Student: The target is a DUF1823 domain-containing protein from Cyanophyceae: MAEITENSLPPLNKATLWGIIRQEISDEVVNALIAYYLGYRCNGDRQGWDLSSVEPSWAQEYPEPPNFIENRPPTVKLTRSIPAENKQLLKEQLGFTGYRIGEFTPRHTRRATAVNWLLSYMVIHGIPLT

The starting binder is a nanobody, numbered sequentially: QVQLVETGGGLVQTGGSLRLSCKASGRTSDVFFYGWFRQAPGKERDFVAKILVIFGIPTYADSVKGRFTISRDNASNMVYLLMNNLKPEDTAVYYCAAATPSIKDSNNADDYAYWGQGTQVTVSS

Computed backbone of the complex, before any changes:
């Protein structure tokens, strides 16, 4: 049986998450991961986005998936959406203690936020980090 | 492993149109991007277009924007490149390519793991 799947995303595991932090994975993959787990879907026969599984505040503000790496406002919204108990998951689960001073760039910070958000998603939905 | 087979190349006059087809088979569930690249004699493979499989979002090189359209038929696992308003500088061997999510630069041919054999497009004056 020939399998064709729309879910060509990398798995949520340590290798992927470290790949995001180290900029070994493209912005396009990072943005796709965040959008997918926020609930954005594409309808094959219709123009536009299927927002039925996207939280209303995200759907209203971003009727199309934003660029979480190039644009600060969607990254701020991601940060604010992380429950307080999950804000330290980068350190707790990956041992990531921060970028070095010479590596403080908006792109690095936004990738770290993306990873922390993905970790929070995994905790909330019972997905083990492998 | 992913197998890619291109068809649809040929000789066409300036201003003409062609549609290239690429049949993907094998373990296509791992494909994150399908792309089209082209190589003129003595030159590197240049990015033409790509489609992000999960969302169906196309991206184009500046030189082909507005003239070329990439599309994908999910049911048949076909990838198409519709080329309109062709110019002599579009003459090249066109390759279909596929990349897994481990890509770094989706516009760089070196990041694509799977390639077709290529199909010649020749645009005459």
């Amino acid at each position: 049986m020939a399998e064709i799947t729309e879910n060509s995303l990398p798995p949520l595991n340590k290798a992927t998450l470290w790949g995001i932090i180290r900029q070994e994975i493209s912005d396009e993959v990072v943005n796709a991961l965040i959008a997918y787990y926020l609930g954005y879907r594409c309808n094959g026969d219709r123009q536009g986005w299927d927002l039925s599984s996207v939280e209303p505040s995200w759907a209203q503000e971003y009727p199309e998936p934003p660029n979480f790496i190039e644009n600060r406002p969607p990254t701020v919204k991601l940060t604010r959406s992380i429950p307080a108990e999950n804000k330290q998951l980068l350190k707790e689960q990956l041992g990531f203690t921060g970028y070095r001073i010479g590596e403080f760039t908006p792109r690095h910070t936004r990738r770290a936020t993306a990873v922390n958000w993905l970790l929070s998603y995994m905790v909330i939905h019972g997905i083990p980090l492998t | 492993q992913v197998q890619l087979v291109e068809t649809g190349g040929g000789l066409v006059q300036t201003g003409g149109s062609l549609r290239l087809s690429c049949k993907a088979s094998g373990r296509t569930s791992d494909v994150f991007f399908y792309g089209w690249f082209r190589q003129a004699p003595g030159k590197e493979r240049d990015f033409v277009a790509k489609i992000l499989v999960i969302f169906g979002i196309p991206t184009y090189a500046d030189s082909v924007k507005g003239r070329f359209t990439i599309s994908r038929d999910n049911a048949s696992n076909m990838v198409y490149l519709l080329m309109n308003n062709l110019k002599p500088e579009d003459t090249a061997v066109y390759y279909c390519a596929a990349a897994t999510p481990s890509i770094k630069d989706s516009n760089n041919a070196d990041d694509y793991a799977y390639w077709g054999q290529g199909t010649q497009v020749t645009v005459s004056s």

Tutor: All structures and outcomes here are computed rather than measured.

Student: Binder Val31, in CDR1, hydrogen-bonds through its backbone to the target's Ser8. Is threonine in its place worth it?

Tutor: Probably, yes; a gain in binding is predicted. Thr31 only grazes Ser8, so the contacts don't explain why. This mutant becomes the current lead.

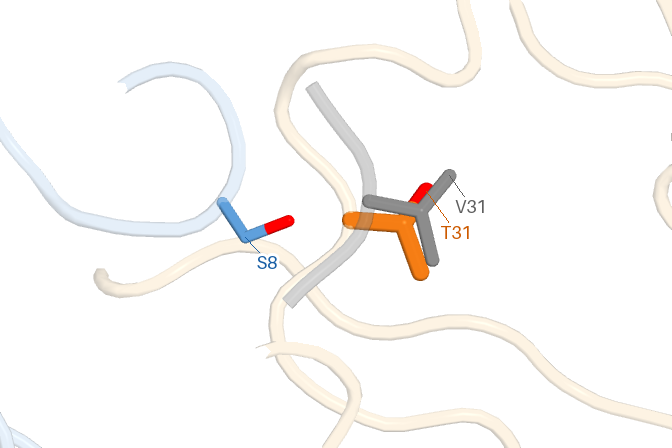
Threonine in place of Val31 near Ser8, with the old side chain gray, the new orange and target residues blue. The close-ups each come from a single predicted structure, whose polar contacts are dashed; only those that persist from model to model count as bonds in the text.

Student: Phe55, in CDR2, rests on target Ala32, Ala35, Tyr36 and Trp49; Pro101, in CDR3, on target Pro10 and Val29. What would you expect from isoleucine at 55 with tyrosine at 101?

Tutor: Expect much weaker binding, with no reliable predicted placement. Either change could spoil the hydrophobic fit.

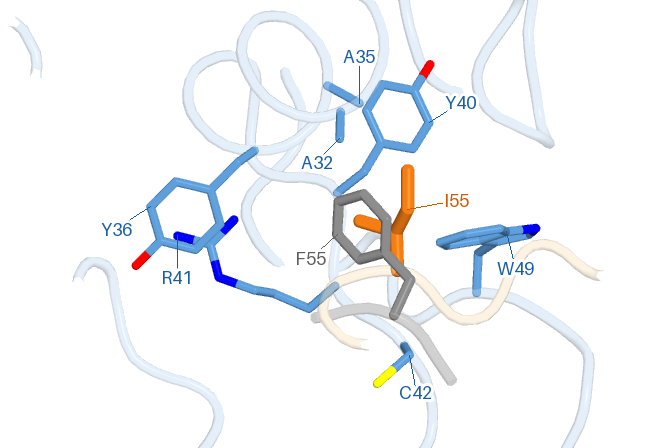
Isoleucine in place of Phe55, with target Ala32, Ala35, Tyr36 and Trp49.

Student: Phe33, in CDR1, lies against target Glu28. How would binding shift with tyrosine there?

Tutor: It would likely weaken. Tyr33 hydrogen-bonds to Glu28, but that may not repay the cost of stripping water from its hydroxyl.

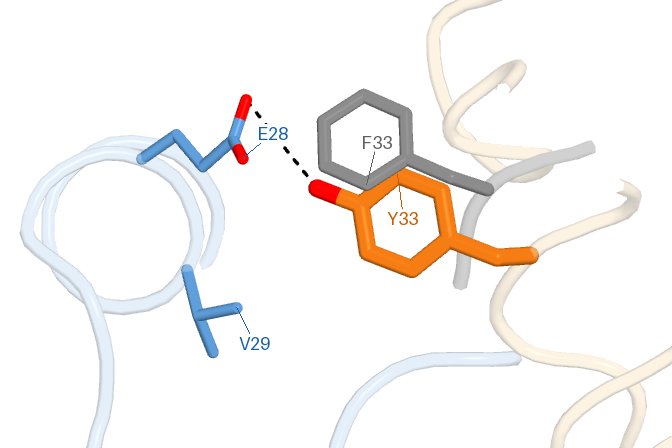
Tyrosine in place of Phe33, with target Glu28 and Val29.

Student: Ser102, in CDR3, just brushes target Glu24. How is binding affected by threonine in its place?

Tutor: It isn't, really, in the prediction. Thr102 brushes Glu24 too; one extra methyl apparently reaches nothing useful.

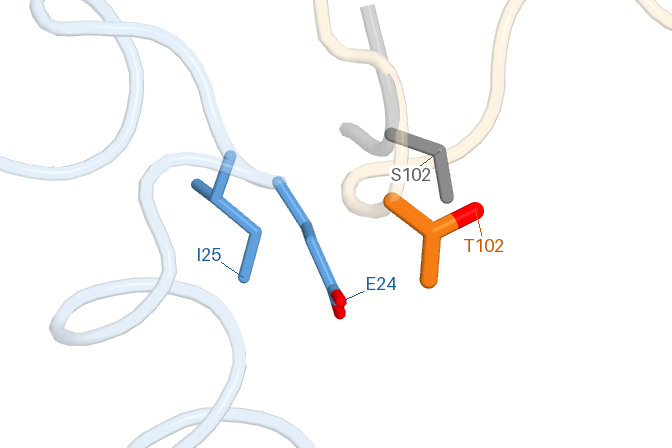
Threonine in place of Ser102, with target Glu24 and Ile25.

Student: If I put tryptophan in place of Ser102, and serine in place of CDR2's Gly56, which has no lasting target contact, does binding go down?

Tutor: No, it is predicted to go up. Trp102 spreads across target Ala15, Thr16, Gly19, Glu24 and Ile25, while Ser56 stays clear. The large ring plausibly buries more surface, though this pair doesn't isolate its effect. Both changes join the current lead.

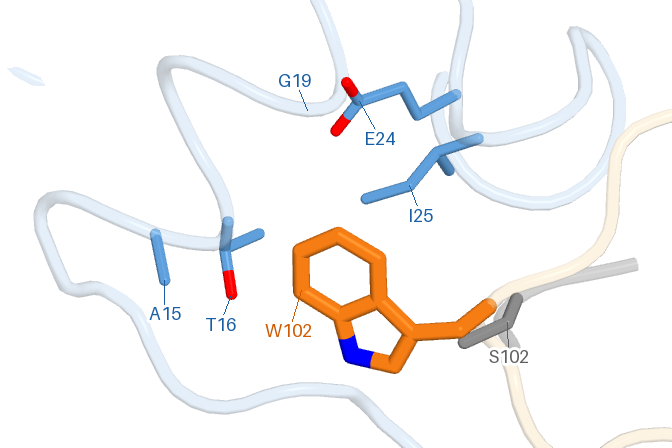
Tryptophan in place of Ser102, with target Ala15, Thr16, Gly19, Glu24 and Ile25.

Student: Ile103, in CDR3, shares a backbone hydrogen bond with target Ser26. Would tyrosine there, plus leucine in place of Phe55 on its hydrophobic patch, make a stronger or weaker candidate?

Tutor: Neither; predicted binding seems equivalent. Leu55 keeps target Ala32, Ala35 and Trp49, trading Tyr36 for Arg41, and Tyr103 leans on target Ile25 and Ser26. Contacts come and go elsewhere too, perhaps cancelling out. The current lead stays.

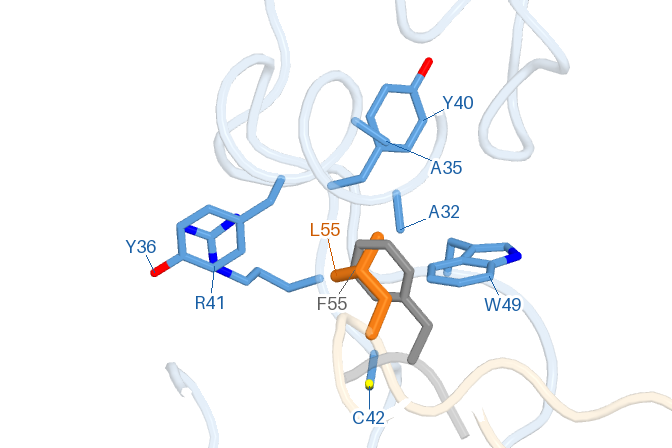
Leucine in place of Phe55, with target Ala32, Ala35, Tyr36, Arg41 and Trp49.

Student: Tyr112, in CDR3, makes no steady contact with the target. Is tryptophan there worthwhile?

Tutor: Probably, yes; binding is predicted to improve. Trp112 also stays off the target, and some packing elsewhere is lost, so contacts offer no explanation. It might support the loop's shape. The current lead takes this change.

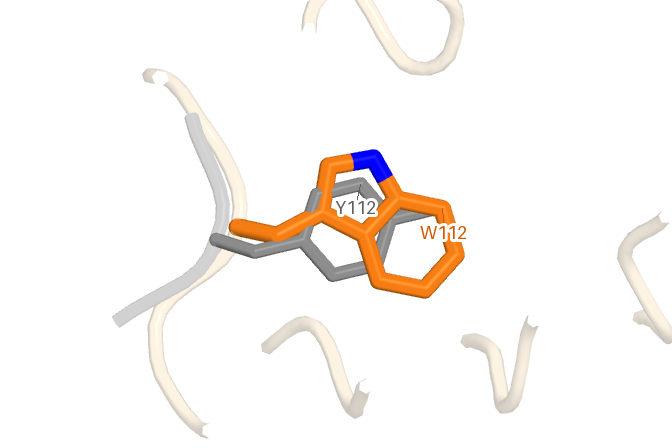
Tryptophan in place of Tyr112, with no target residue near enough to draw.

Student: Ser106, in CDR3, hydrogen-bonds to target Glu28. What would you expect from asparagine?

Tutor: Expect weaker binding, likely. Asn106 keeps that bond, and the binder's Trp102 even gains contacts, so the cause is unclear. Perhaps the shorter serine fits with less strain.

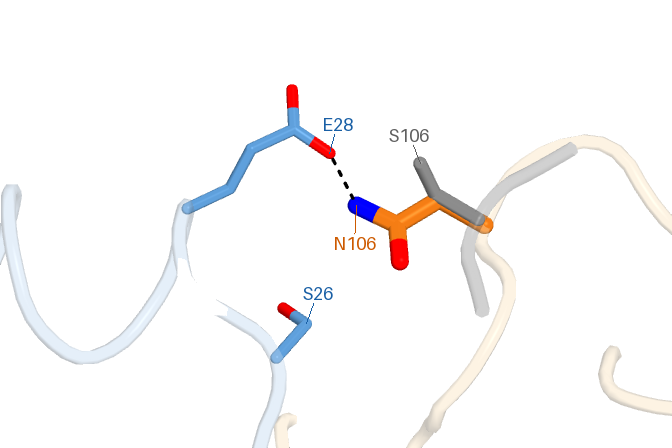
Asparagine in place of Ser106, with target Ser26 and Glu28.

Student: Phe32, in CDR1, sits against target Ser8, Glu28, Val29 and Ala32. How would binding shift with tryptophan there, and glycine back in place of the noncontacting Ser56?

Tutor: It would likely weaken. Trp32 hydrogen-bonds to the target's Ser8 backbone and adds Leu9, Pro10 and Leu33, but leaves Glu28, and the binder shifts position. The larger ring may push it out of register, or glycine may loosen CDR2.

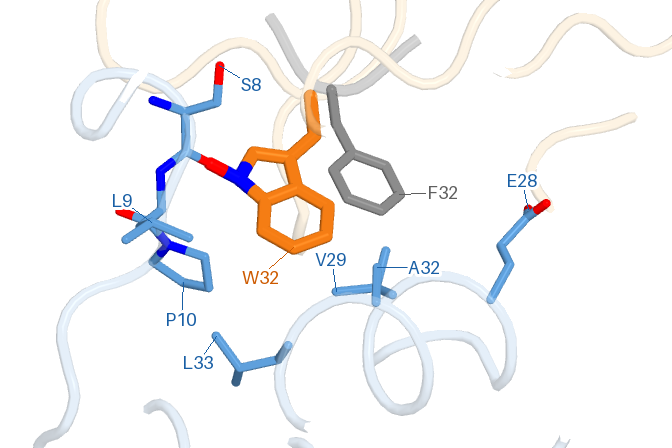
Tryptophan in place of Phe32, with target Ser8, Leu9, Pro10, Glu28, Val29, Ala32 and Leu33.

Student: Asp30, in CDR1, has no stable target contact, while Phe55 covers its patch. How is binding affected by asparagine at 30 with methionine at 55?

Tutor: Very negatively, by prediction, and no dependable complex emerges. I suspect flexible methionine replaces the ring poorly, but the changes come together.

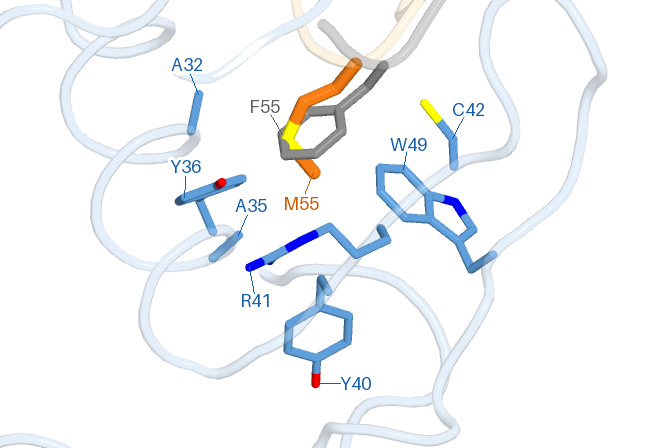
Methionine in place of Phe55, with target Ala32, Ala35, Tyr36 and Trp49.

Student: If I put isoleucine in place of Phe33, which meets target Glu28, and valine in place of the noncontacting Ser56, does binding go down?

Tutor: Yes, predicted binding drops sharply. Val56 reaches target Trp49, but Ile33 has no steady hold on the target. Losing the flat ring against Glu28 may be the cost, though valine could contribute.

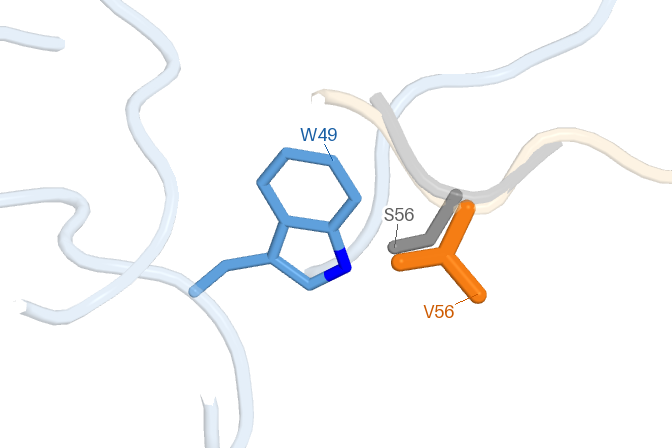
Valine in place of Ser56 near target Trp49, with the old binder overlaid on the new pose.

Student: Ser29, in CDR1, shares a backbone hydrogen bond with target Asn7, and Lys104, in CDR3, skims target Gln23, Glu24 and Ser26. Stronger or weaker with alanine at 29 and tryptophan at 104?

Tutor: Far weaker, the prediction suggests, with no trustworthy placement. Tryptophan may crowd this polar edge and removes a positive charge near Glu24, but alanine's share is unknown.

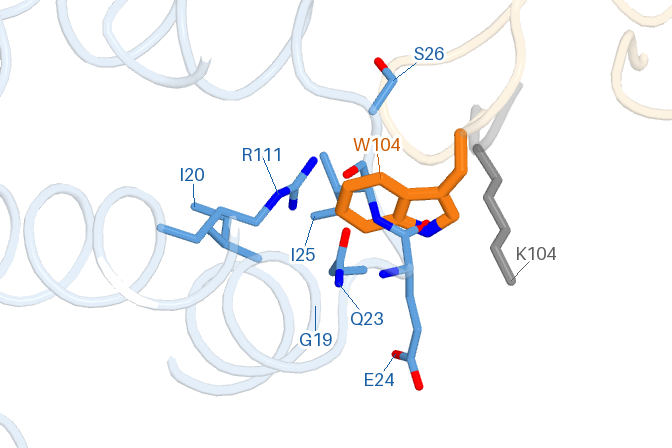
Tryptophan in place of Lys104, overlaid on the earlier pose, with target Gln23, Glu24 and Ser26.

Student: What about glycine in place of Ser29, bonded to target Asn7, with aspartate in place of Phe55 on its patch? Worth it?

Tutor: Probably not; binding is predicted to fall steeply, with no convincing arrangement. A charge on that hydrophobic surface is likely costly, and glycine could also slacken CDR1.

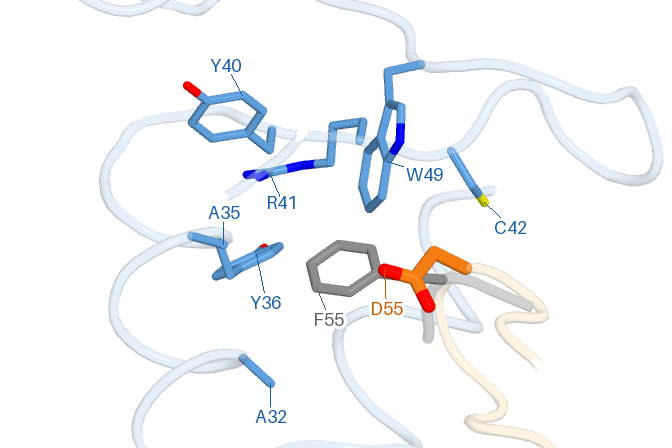
Aspartate in place of Phe55, overlaid on the earlier pose, with target Ala32, Ala35, Tyr36 and Trp49.

Student: What would you expect from lysine in place of that same Ser29, with asparagine in place of the noncontacting Asp30?

Tutor: Expect stronger binding, probably. Lys29 loses the Asn7 bond and lightly touches target Glu6 and Ser8; Asn30 makes no regular contact. Both make CDR1 more positive, which may suit the nearby glutamate, and both enter the current lead. Asn30 being acceptable here also points toward methionine as the earlier problem.

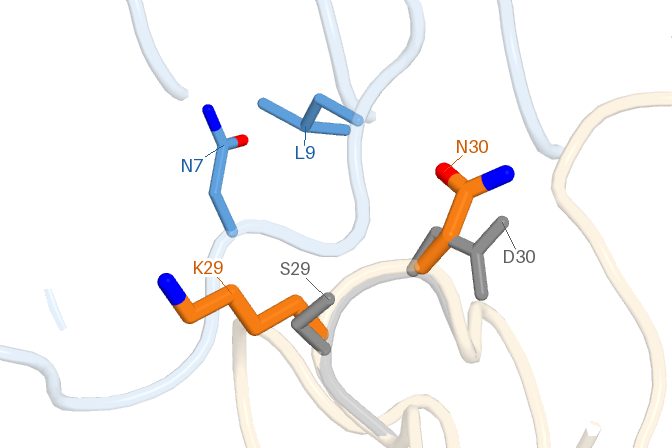
Lysine in place of Ser29 and asparagine in place of Asp30, with target Asn7 and Leu9.

Student: How would binding shift with histidine in place of Asn30, which stays off the target?

Tutor: It would probably not shift. His30 only grazes target Ser8, so this position seems peripheral. Asparagine stays.

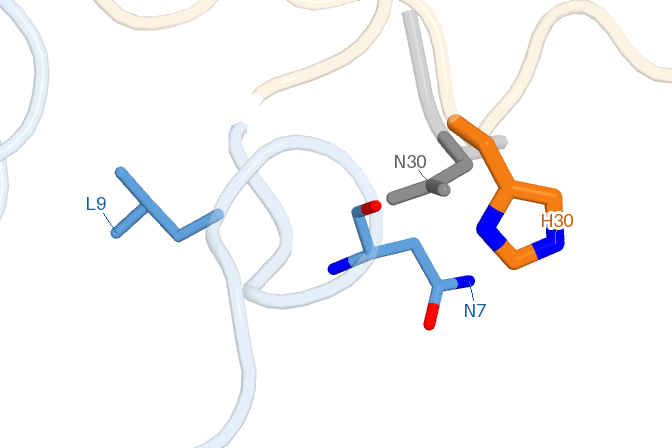
Histidine in place of Asn30, with target Asn7 and Leu9.

Student: Lys29 brushes target Glu6 and Ser8, and Thr31 brushes Ser8. How is binding affected by restoring serine at 29 and valine at 31?

Tutor: Negatively, in the prediction, although both restored residues make backbone hydrogen bonds to Ser8. This agrees with the earlier gains, and suggests those bonds matter less than the loop's charge or polarity.

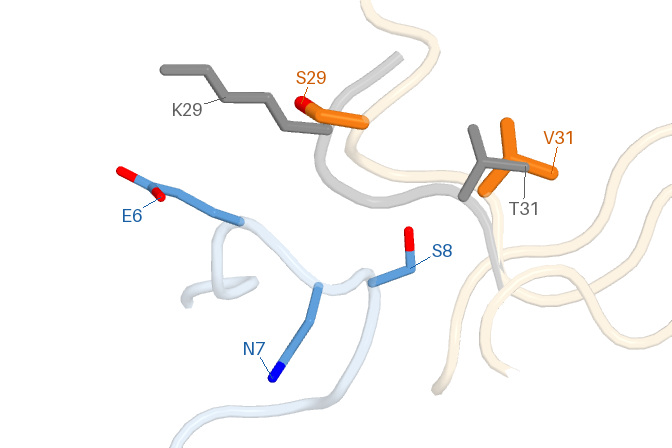
Serine in place of Lys29 and valine in place of Thr31, with target Glu6, Asn7 and Ser8.

Student: If I put aspartate in place of Phe33, against target Glu28, does binding go down?

Tutor: Yes, it is predicted to plunge, leaving no credible complex. Aspartate removes the ring and likely repels Glu28.

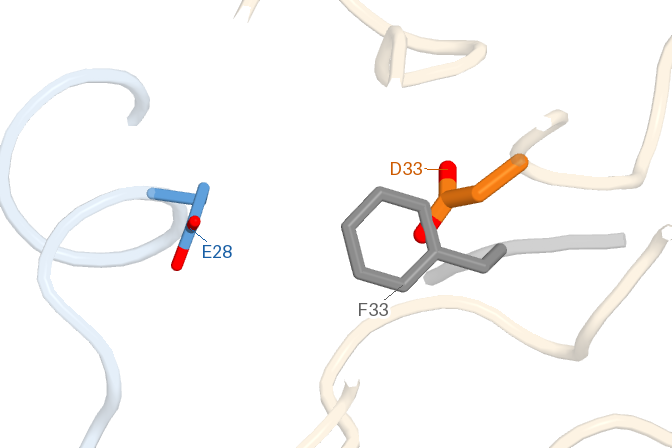
Aspartate in place of Phe33, with target Glu28.

Student: Which design comes out best?

Tutor: The current lead, carrying Lys29, Asn30, Thr31, Ser56, Trp102 and Trp112. It has a confidently modelled interface and is predicted to bind far better than the start: QVQLVETGGGLVQTGGSLRLSCKASGRTKNTFFYGWFRQAPGKERDFVAKILVIFSIPTYADSVKGRFTISRDNASNMVYLLMNNLKPEDTAVYYCAAATPWIKDSNNADDWAYWGQGTQVTVSS

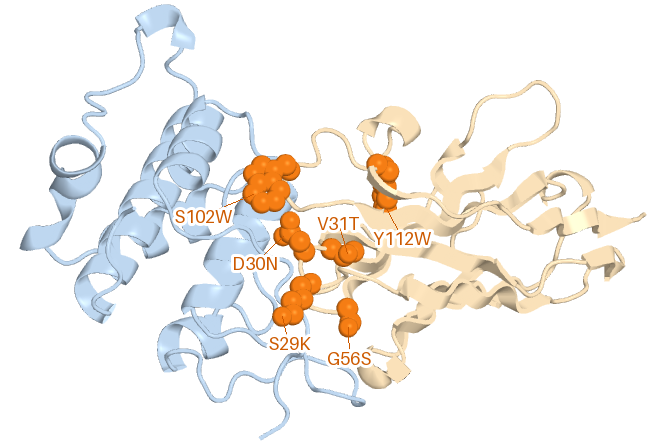
The final complex, target pale blue and binder pale orange, with side chains that differ from the start as orange spheres.

Student: So what does this target want from a binder?

Tutor: The predictions favor hydrophobic cover for its helical face, with polar partners for its Glu28. Binder Phe32 lies on target Glu28, Val29 and Ala32. Binder Phe55 covers target Ala32, Ala35, Tyr36 and Trp49, flanked by the binder's Ile54 and Ile57; leucine is tolerated at 55 in one pairing. Target Glu28 takes packing from binder Phe33, a salt bridge from Lys50 and a hydrogen bond from the small Ser106.

In CDR3, they favor Pro101 on target Leu9 and Pro10, a large ring at 102, which ends up on target Pro10 and Pro11, and tryptophan at 112, away from the interface. CDR1 does best with Lys29, a neutral residue at 30 and Thr31.

They disfavor tyrosine or aspartate at 33 and asparagine at 106. With less certainty, because the changes come paired, avoid isoleucine, methionine or aspartate at 55, isoleucine at 33, and tryptophan at 32 or 104. Extra contacts or hydrogen bonds alone do not ensure better predicted binding.